# Shaping a Nanobody Against an Excisionase-Family Protein

The starting design was a 113-residue nanobody (VHH) that the model could not place reliably on its target, an excisionase-family DNA binding domain protein from Caldicellulosiruptor. All structures and binding effects described here were predicted, and none were measured.

Target sequence, possibly one domain of the protein: MENKKAYTVQEAAKLLSLGKTTIYELIWQNKLKHIKIGRKIIIPETAIQEFIVANTKTNKEWKEEEWNVSIKK

Starting nanobody: DVQLVESGGGLVQPGGSLRLSCAASESTISDQIMAWYRQGPGEQRELVAVIDSDDDPSYADSVKGRFTISRDNAKNMVYLLMSNLRPEDTAVYYCNRFLGGPWGQGTQVTVSS

Predicted starting complex, target first:
């Protein structure tokens, strides 16, 4: 088992079960942190963990109003 | 955890070439984003080149066009081919996973007329 510290966009998409386009949209919206080296985008493991934490909710945390705002884009 | 050993450094004249090697053991590096860094006398360590798991490289502006990063996954190796070397390239060169763990001893490159 390898402990990866950094991911390409394609790898992050697979890890999060999202499309590559969605990963780019999250980056453009400042919802997923990244490192840019020239044209290359690298997504640190810490950025993935922070994204997961920020978007992980329990039943007690969900409200219809908050959820509807997130879905509308 | 992965163990990384740098080699291939030495004394070279300006305009010369060297190939640095990074041998990985304990773990494979084929799925890792790998990088070369350097640290000159009295300076902070800086990123020189990175190669992702798809073998797509990227370079610091100061070395672009002169340095080439590559890997050989069968041998679990990463390389840095340095061409047209300048005195300002004098540094200890380190190999590591990008954002990775402990630093090795590095390999000294000295460019002097």

Residues are numbered sequentially along each chain, without an antibody numbering scheme. Every replacement was made in the binder, mostly in or around its recognition loops, CDR1 to CDR3. Each variant was built from and compared with the working design, the best one up to that point.

## 1. Y59H + L99R

The first variant replaced Tyr59 in CDR2 and Leu99 in CDR3, neither of which had a definable partner. By the model, it was about as likely to bind as the start. Its placement remained uncertain, and it was not kept.

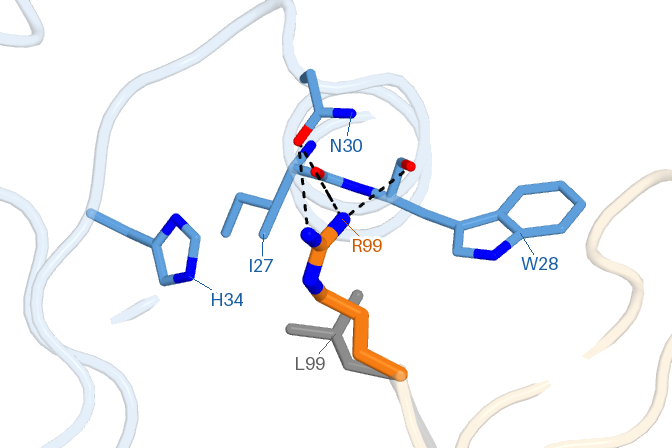
L99R with the old binder laid onto the new pose, showing the old side chain in gray, the new one in orange, and target Ile27, Trp28, Asn30 and His34 in blue. Each close-up shows one of several predicted models, with close polar atoms joined by dashes; the discussion ignores those that don't recur across predictions.

## 2. T28Y + I33V + D52Y + S53Y

Binder Thr28, Asp52 and Ser53 became tyrosines and Ile33 became valine, again with no known contacts to lose. The model judged this variant less likely to bind. It too lacked a dependable placement, so no contact explained the decline, and the start remained the working design.

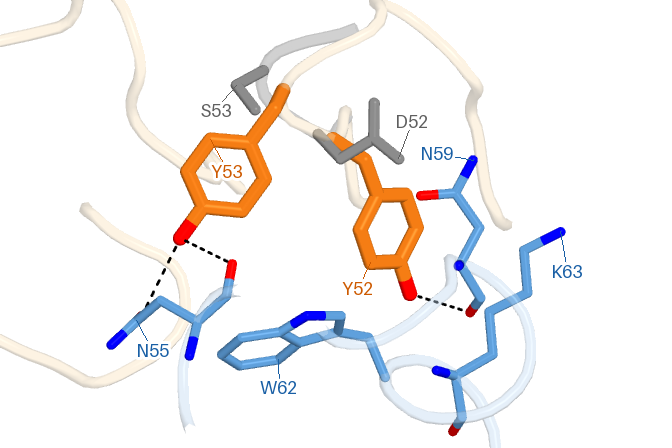
D52Y + S53Y near target Asn55, Asn59, Trp62 and Lys63, with the old binder laid onto the new pose.

## 3. E26K + D31G + Y59H + R97N

These replacements spanned all three loops, at positions with no established partners. The variant was more likely to bind, by the model, and became the working design.

The nanobody now settled on a definite site. Its Gly31 made a backbone hydrogen bond to target Lys4, while its His59 grazed target Ile37 and Gly38 and its Asn97 grazed target Lys5. Binder Lys26 had no lasting partner. Glycine may have let CDR1 adopt a better shape, and removing Arg97 may have eased repulsion from the target's lysines, but no replacement could be credited alone.

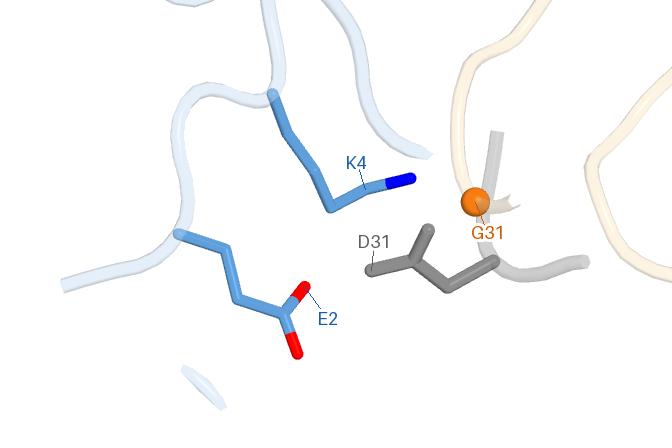
D31G beside target Glu2 and Lys4.

## 4. P57A

Binder Pro57, which brushed target Lys40, became alanine. The modelled likelihood of binding was essentially unchanged, and proline was retained.

Ala57 made no consistent contact. Elsewhere, binder Asp52 came to rest against target Lys40, while binder Ser53 lost its hydrogen bond to target Glu11. The gain and the loss may have offset each other.

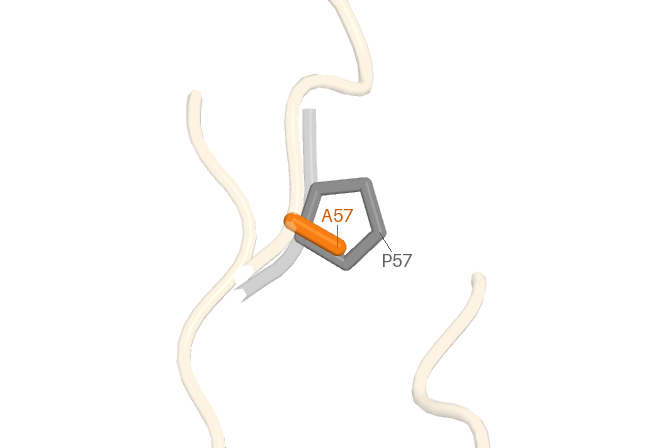
P57A, with no target residue close enough to be drawn.

## 5. L99R

Binder Leu99 lay against target Lys5 and was replaced by arginine. The model rated this variant far more likely to bind, and it became the working design.

Arg99 still lay against target Lys5, and binder Phe98 now did too. Arginine and lysine both have hydrocarbon stems that can pack while their charged tips point apart, so CDR3 may have seated more closely. The contacts only partly explained so large a gain. The same replacement had brought no benefit alongside Y59H in variant 1, which suggested that it needed an already positioned binder.

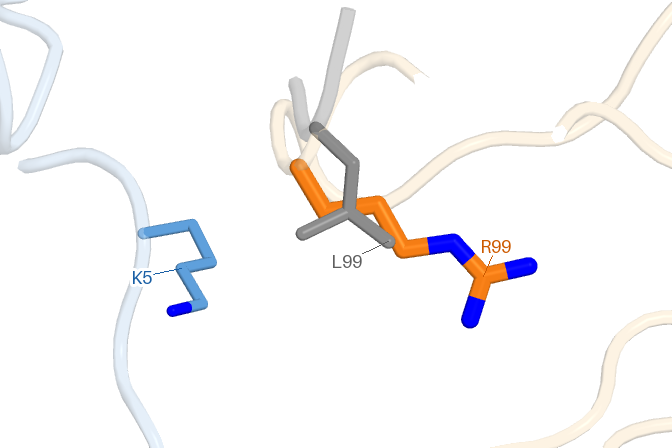
L99R beside target Lys5.

## 6. S53Q + D56V

In CDR2, Ser53 hydrogen-bonded to target Glu11, and Asp56 formed a salt bridge with target Lys40. With glutamine and valine in their places, binding was far less likely by the model.

The variant had no reliable placement and was dropped. Valine cannot pair with lysine's charge, and glutamine may have been too long for serine's site. Because variant 4 had tolerated losing the Ser53 hydrogen bond, the missing salt bridge or the added bulk seemed the likelier cause.

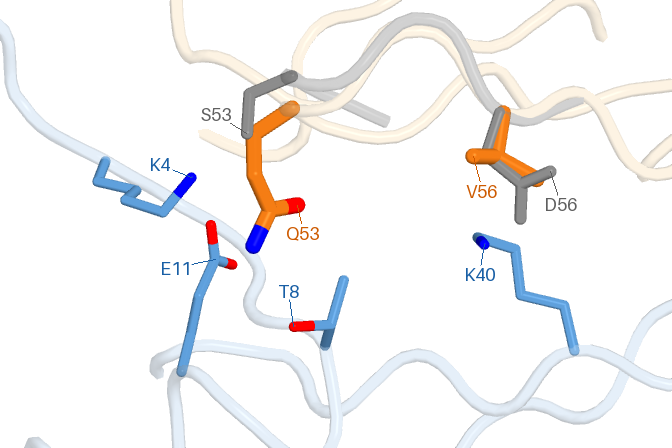
S53Q + D56V laid onto the earlier design's pose, near target Lys4, Thr8, Glu11 and Lys40.

## 7. T28R + F98L

Binder Thr28 had no regular partner, whereas binder Phe98 nestled among target Lys5, Ala6, Ile35 and Ile42. Replacing both made the nanobody less likely to bind, by the model, and neither change was kept.

Arg28 also stayed free, and Leu98 reached only target Ala6. A new contact between binder Ala60 and target Ile37 did not compensate. Leucine probably left part of a hydrophobic patch uncovered where the larger ring had fitted.

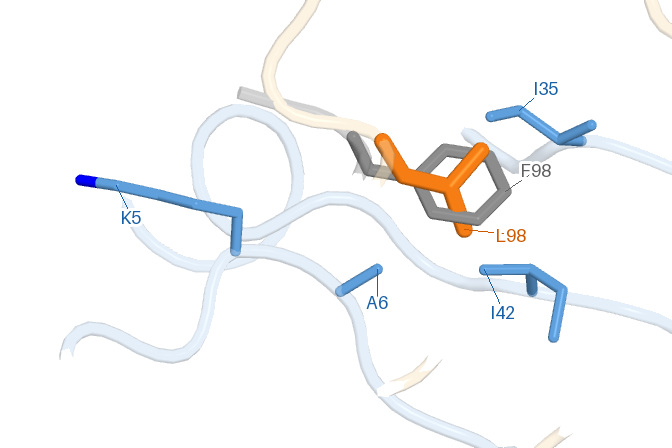
F98L among target Lys5, Ala6, Ile35 and Ile42.

## 8. K26E + T28S + H59Y + R99L

This variant restored three starting residues and shortened binder Thr28 to serine. Lys26 and Thr28 had been clear of the target, His59 had skimmed target Ile37 and Gly38, and Arg99 had leaned on target Lys5. The model found the variant far less likely to bind, and it was set aside.

The new residues had the same contacts as the old, but binder Phe98 lost its contact with target Lys5. This mirrored variant 5 and pointed to R99L as the main cause, although the others may have contributed.

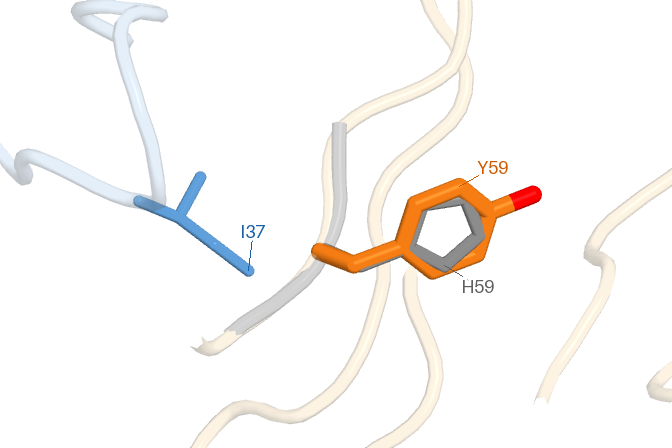
H59Y beside target Ile37.

## 9. V50L + R99F

Binder Val50, resting on target Ile37, became leucine, and binder Arg99, alongside target Lys5, became phenylalanine. By the model, the pair left the nanobody far less likely to bind, so the working design stood.

No dependable complex emerged. Leucine may have crowded a close fit, and phenylalanine may have shared the disadvantage of the earlier nonpolar residue at position 99.

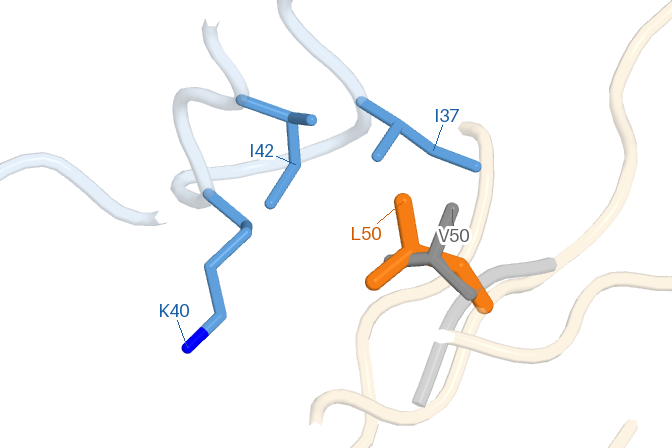
V50L near target Ile37, Lys40 and Ile42.

## 10. S27M + S30E

Two CDR1 serines, neither in sustained contact with the target, became methionine and glutamate. This variant was more likely to bind according to the model, and both replacements were carried forward.

Met27 only brushed target Glu2, and Glu30 had no partner. The larger changes lay elsewhere: target Glu2 gained packing from binder Val2, a hydrogen bond from binder Asn97 and a salt bridge with binder Arg99. The benefit therefore seemed indirect, perhaps from a better fit around the target's N-terminus, and could not be assigned to either replacement.

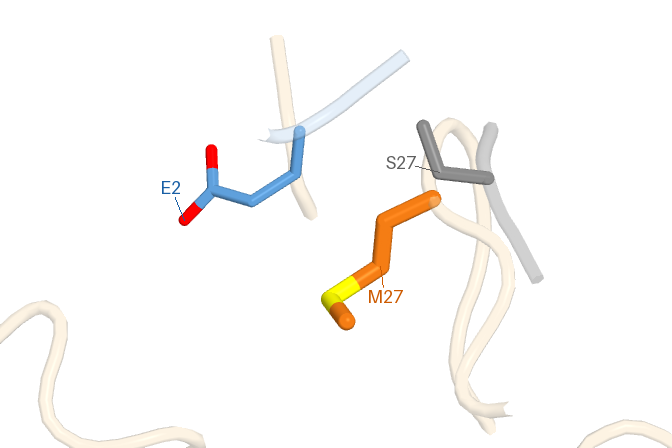
S27M beside target Glu2.

## 11. V50F + F98E

Binder Val50 sat against target Ile37, and binder Phe98 covered target Lys5, Ala6, Ile35 and Ile42. With phenylalanine and glutamate at these positions, the model considered binding far less likely.

The variant lost its defined position and was discarded. Burying a charge against isoleucines is costly, and a ring at position 50 may have been too large. Either could have disrupted the interface.

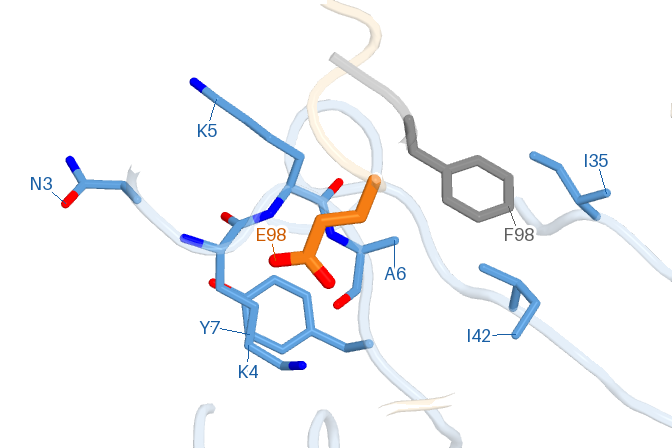
F98E laid onto the earlier design's pose, near target residues including Lys5, Ala6, Ile35 and Ile42.

## 12. Q32I + D52E + S53Y + F98Y

Binder Gln32 hydrogen-bonded to the backbone of target Glu2 and Asn3. Binder Asp52 lay against target Thr8 and Lys40, forming a salt bridge with the latter. Binder Ser53 bonded to target Glu11, and Phe98 covered the hydrophobic patch. Replacing all four gave a variant that was far less likely to bind, by the model, and was not kept.

Its placement was uncertain. Isoleucine cannot make glutamine's side-chain hydrogen bonds, and the other three replacements added bulk at contact sites, so several faults may have combined.

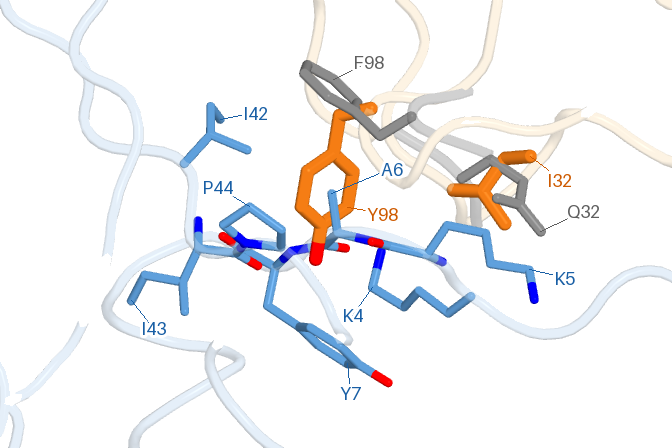
F98Y + Q32I laid onto the earlier design's pose, near target residues including Lys4, Lys5, Ala6 and Ile42.

## 13. I33R + R99A

Binder Ile33 fitted against target Ala6, Tyr7 and Ile42, while binder Arg99 paired with target Glu2. The modelled likelihood of binding fell steeply when they became arginine and alanine, and the working design was retained.

The model could not settle on a complex. Arg33 probably brought a charge onto a largely nonpolar surface, while Ala99 could not supply the salt bridge.

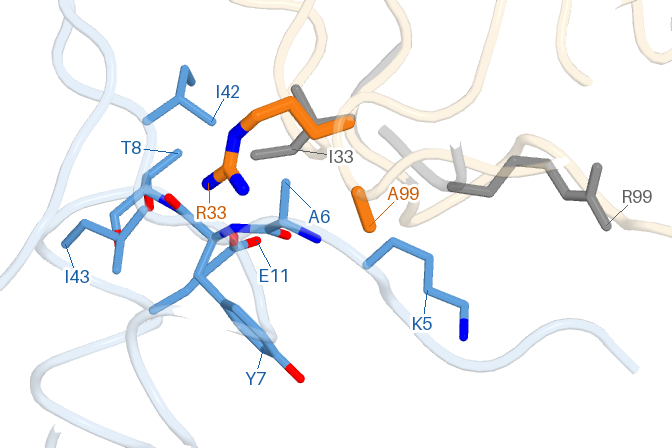
I33R + R99A laid onto the earlier design's pose, near target residues including Lys5, Ala6, Tyr7 and Ile42.

## 14. M27S + H59Y + N97R + G100A

Binder Met27 grazed target Glu2, to which binder Asn97 hydrogen-bonded. His59 lightly met target Ile37 and Gly38, and Gly100 had no partner. Returning the first three to their starting residues and making the last alanine left the nanobody far less likely to bind, by the model.

The variant had no clear position and was dropped. Arginine may have been too long for the Asn97 site, or alanine may have restricted CDR3, but these effects were not separated.

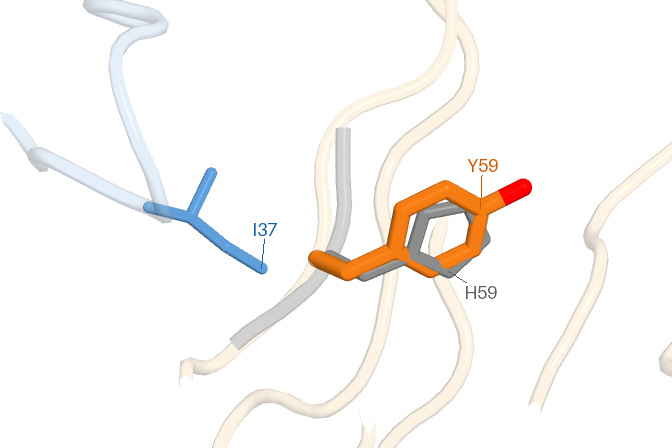
H59Y laid onto the earlier design's pose, beside target Ile37.

## 15. R99T

Binder Arg99, the salt-bridge partner of target Glu2, became threonine. By the model, the variant was less likely to bind, so arginine stayed.

Thr99 rested against target Lys5. Target Glu2 lost the salt bridge along with its contacts to binder Val2, Gln32 and Asn97. This single replacement suggested that the long, positive side chain held Glu2 where other binder residues could reach it.

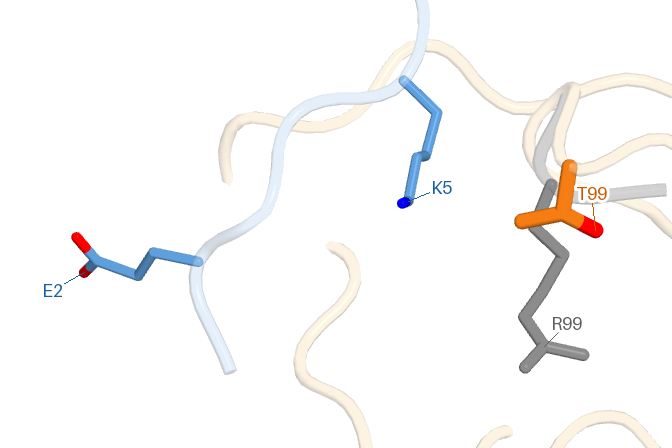
R99T near target Glu2 and Lys5.

## 16. S53E + S58T + N97D + F98L

Binder Ser53 and Asn97 hydrogen-bonded to target Glu11 and Glu2, respectively. Binder Ser58 bonded to the backbone of target Ile37 and lay against target Lys40, while Phe98 occupied the hydrophobic patch. With all four replaced, the model rated binding far less likely, and the variant was rejected.

No trustworthy placement remained. Glu53 and Asp97 would each have faced a target glutamate, making repulsion plausible, and Leu98 had already covered less of the patch in variant 7.

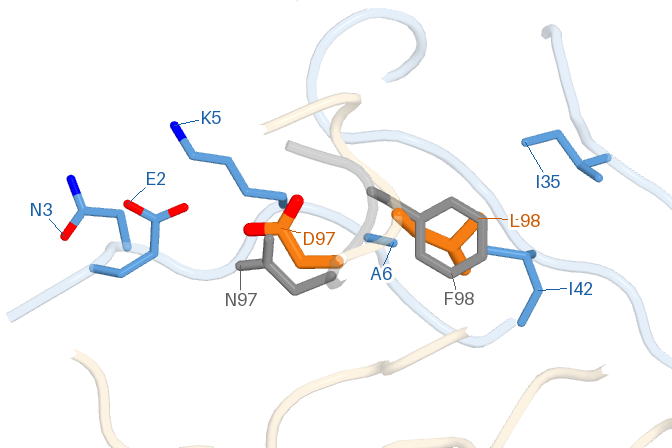
F98L + N97D laid onto the earlier design's pose, near target residues including Glu2, Lys5, Ile35 and Ile42.

## 17. Q32R + S58D + N97D + F98Y

Binder Gln32 and Ser58 bonded to the target's backbone, binder Asn97 bonded to target Glu2, and Phe98 lay on the hydrophobic patch. The variant replacing them was far less likely to bind, by the model, and was not adopted.

Its position could not be defined. The three new charges may have upset hydrogen bonds made by neutral residues, and tyrosine's hydroxyl may have suited the nonpolar patch poorly.

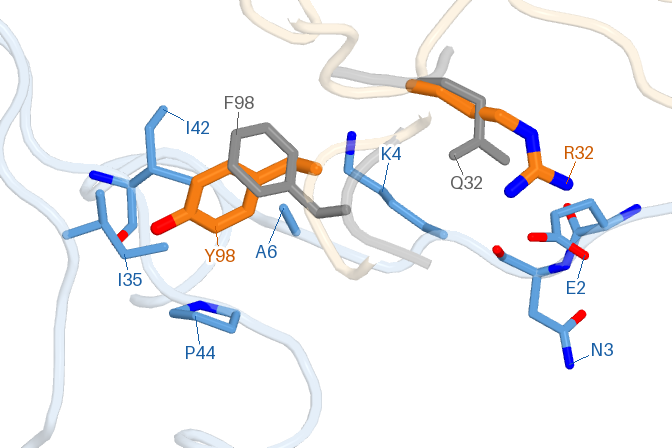
F98Y + Q32R laid onto the earlier design's pose, near target residues including Glu2, Asn3, Ile35 and Ile42.

## The resulting design

Variant 10 was the best overall, carrying E26K + S27M + S30E + D31G + Y59H + R97N + L99R. By the model, it was far more likely to bind than the start, although its interface was predicted with only moderate confidence.

Final nanobody: DVQLVESGGGLVQPGGSLRLSCAASKMTIEGQIMAWYRQGPGEQRELVAVIDSDDDPSHADSVKGRFTISRDNAKNMVYLLMSNLRPEDTAVYYCNNFRGGPWGQGTQVTVSS

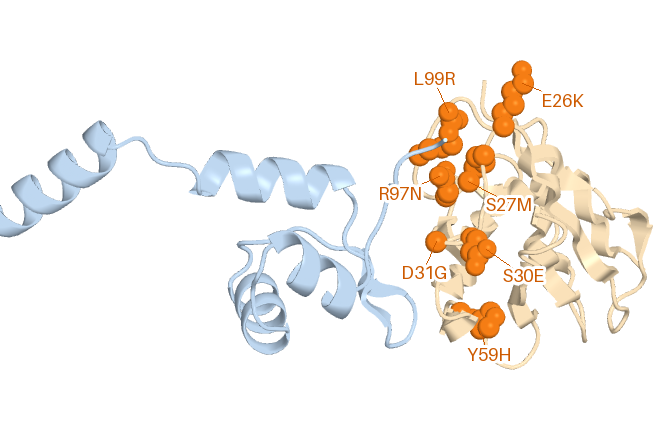
The whole final complex, with the target in pale blue, the binder in pale orange and the side chains that differ from the start as orange spheres.

## What this target wants from a binder

The predictions favored a hydrophobic center. Binder Phe98 and Ile33 covered the patch around target Ala6, Tyr7, Ile35 and Ile42, while binder Leu47 and the compact Val50 met target Ile37.

At the target's N-terminus, they favored a long, positive side chain at binder position 99, the preference best supported by single replacements. Arg99 and the neutral amides of binder Asn97 and Gln32 converged on target Glu2, and binder Gly31 bonded through its backbone to target Lys4. In CDR2, the favored design offered Asp52 and Asp56 to target Lys40, with small hydroxyl side chains at 53 and 58 for target Glu11 and the Ile37 backbone.

The predictions disfavored variants that put charge in the hydrophobic center, shrank Phe98, enlarged Val50 or Ser53, removed Arg99, or set acids opposite target glutamates. Apart from the loss of Arg99, these warnings came from combined replacements and remained inferences. One possible weakness went untested: binder Lys64 sat close to the like charge of target Arg39.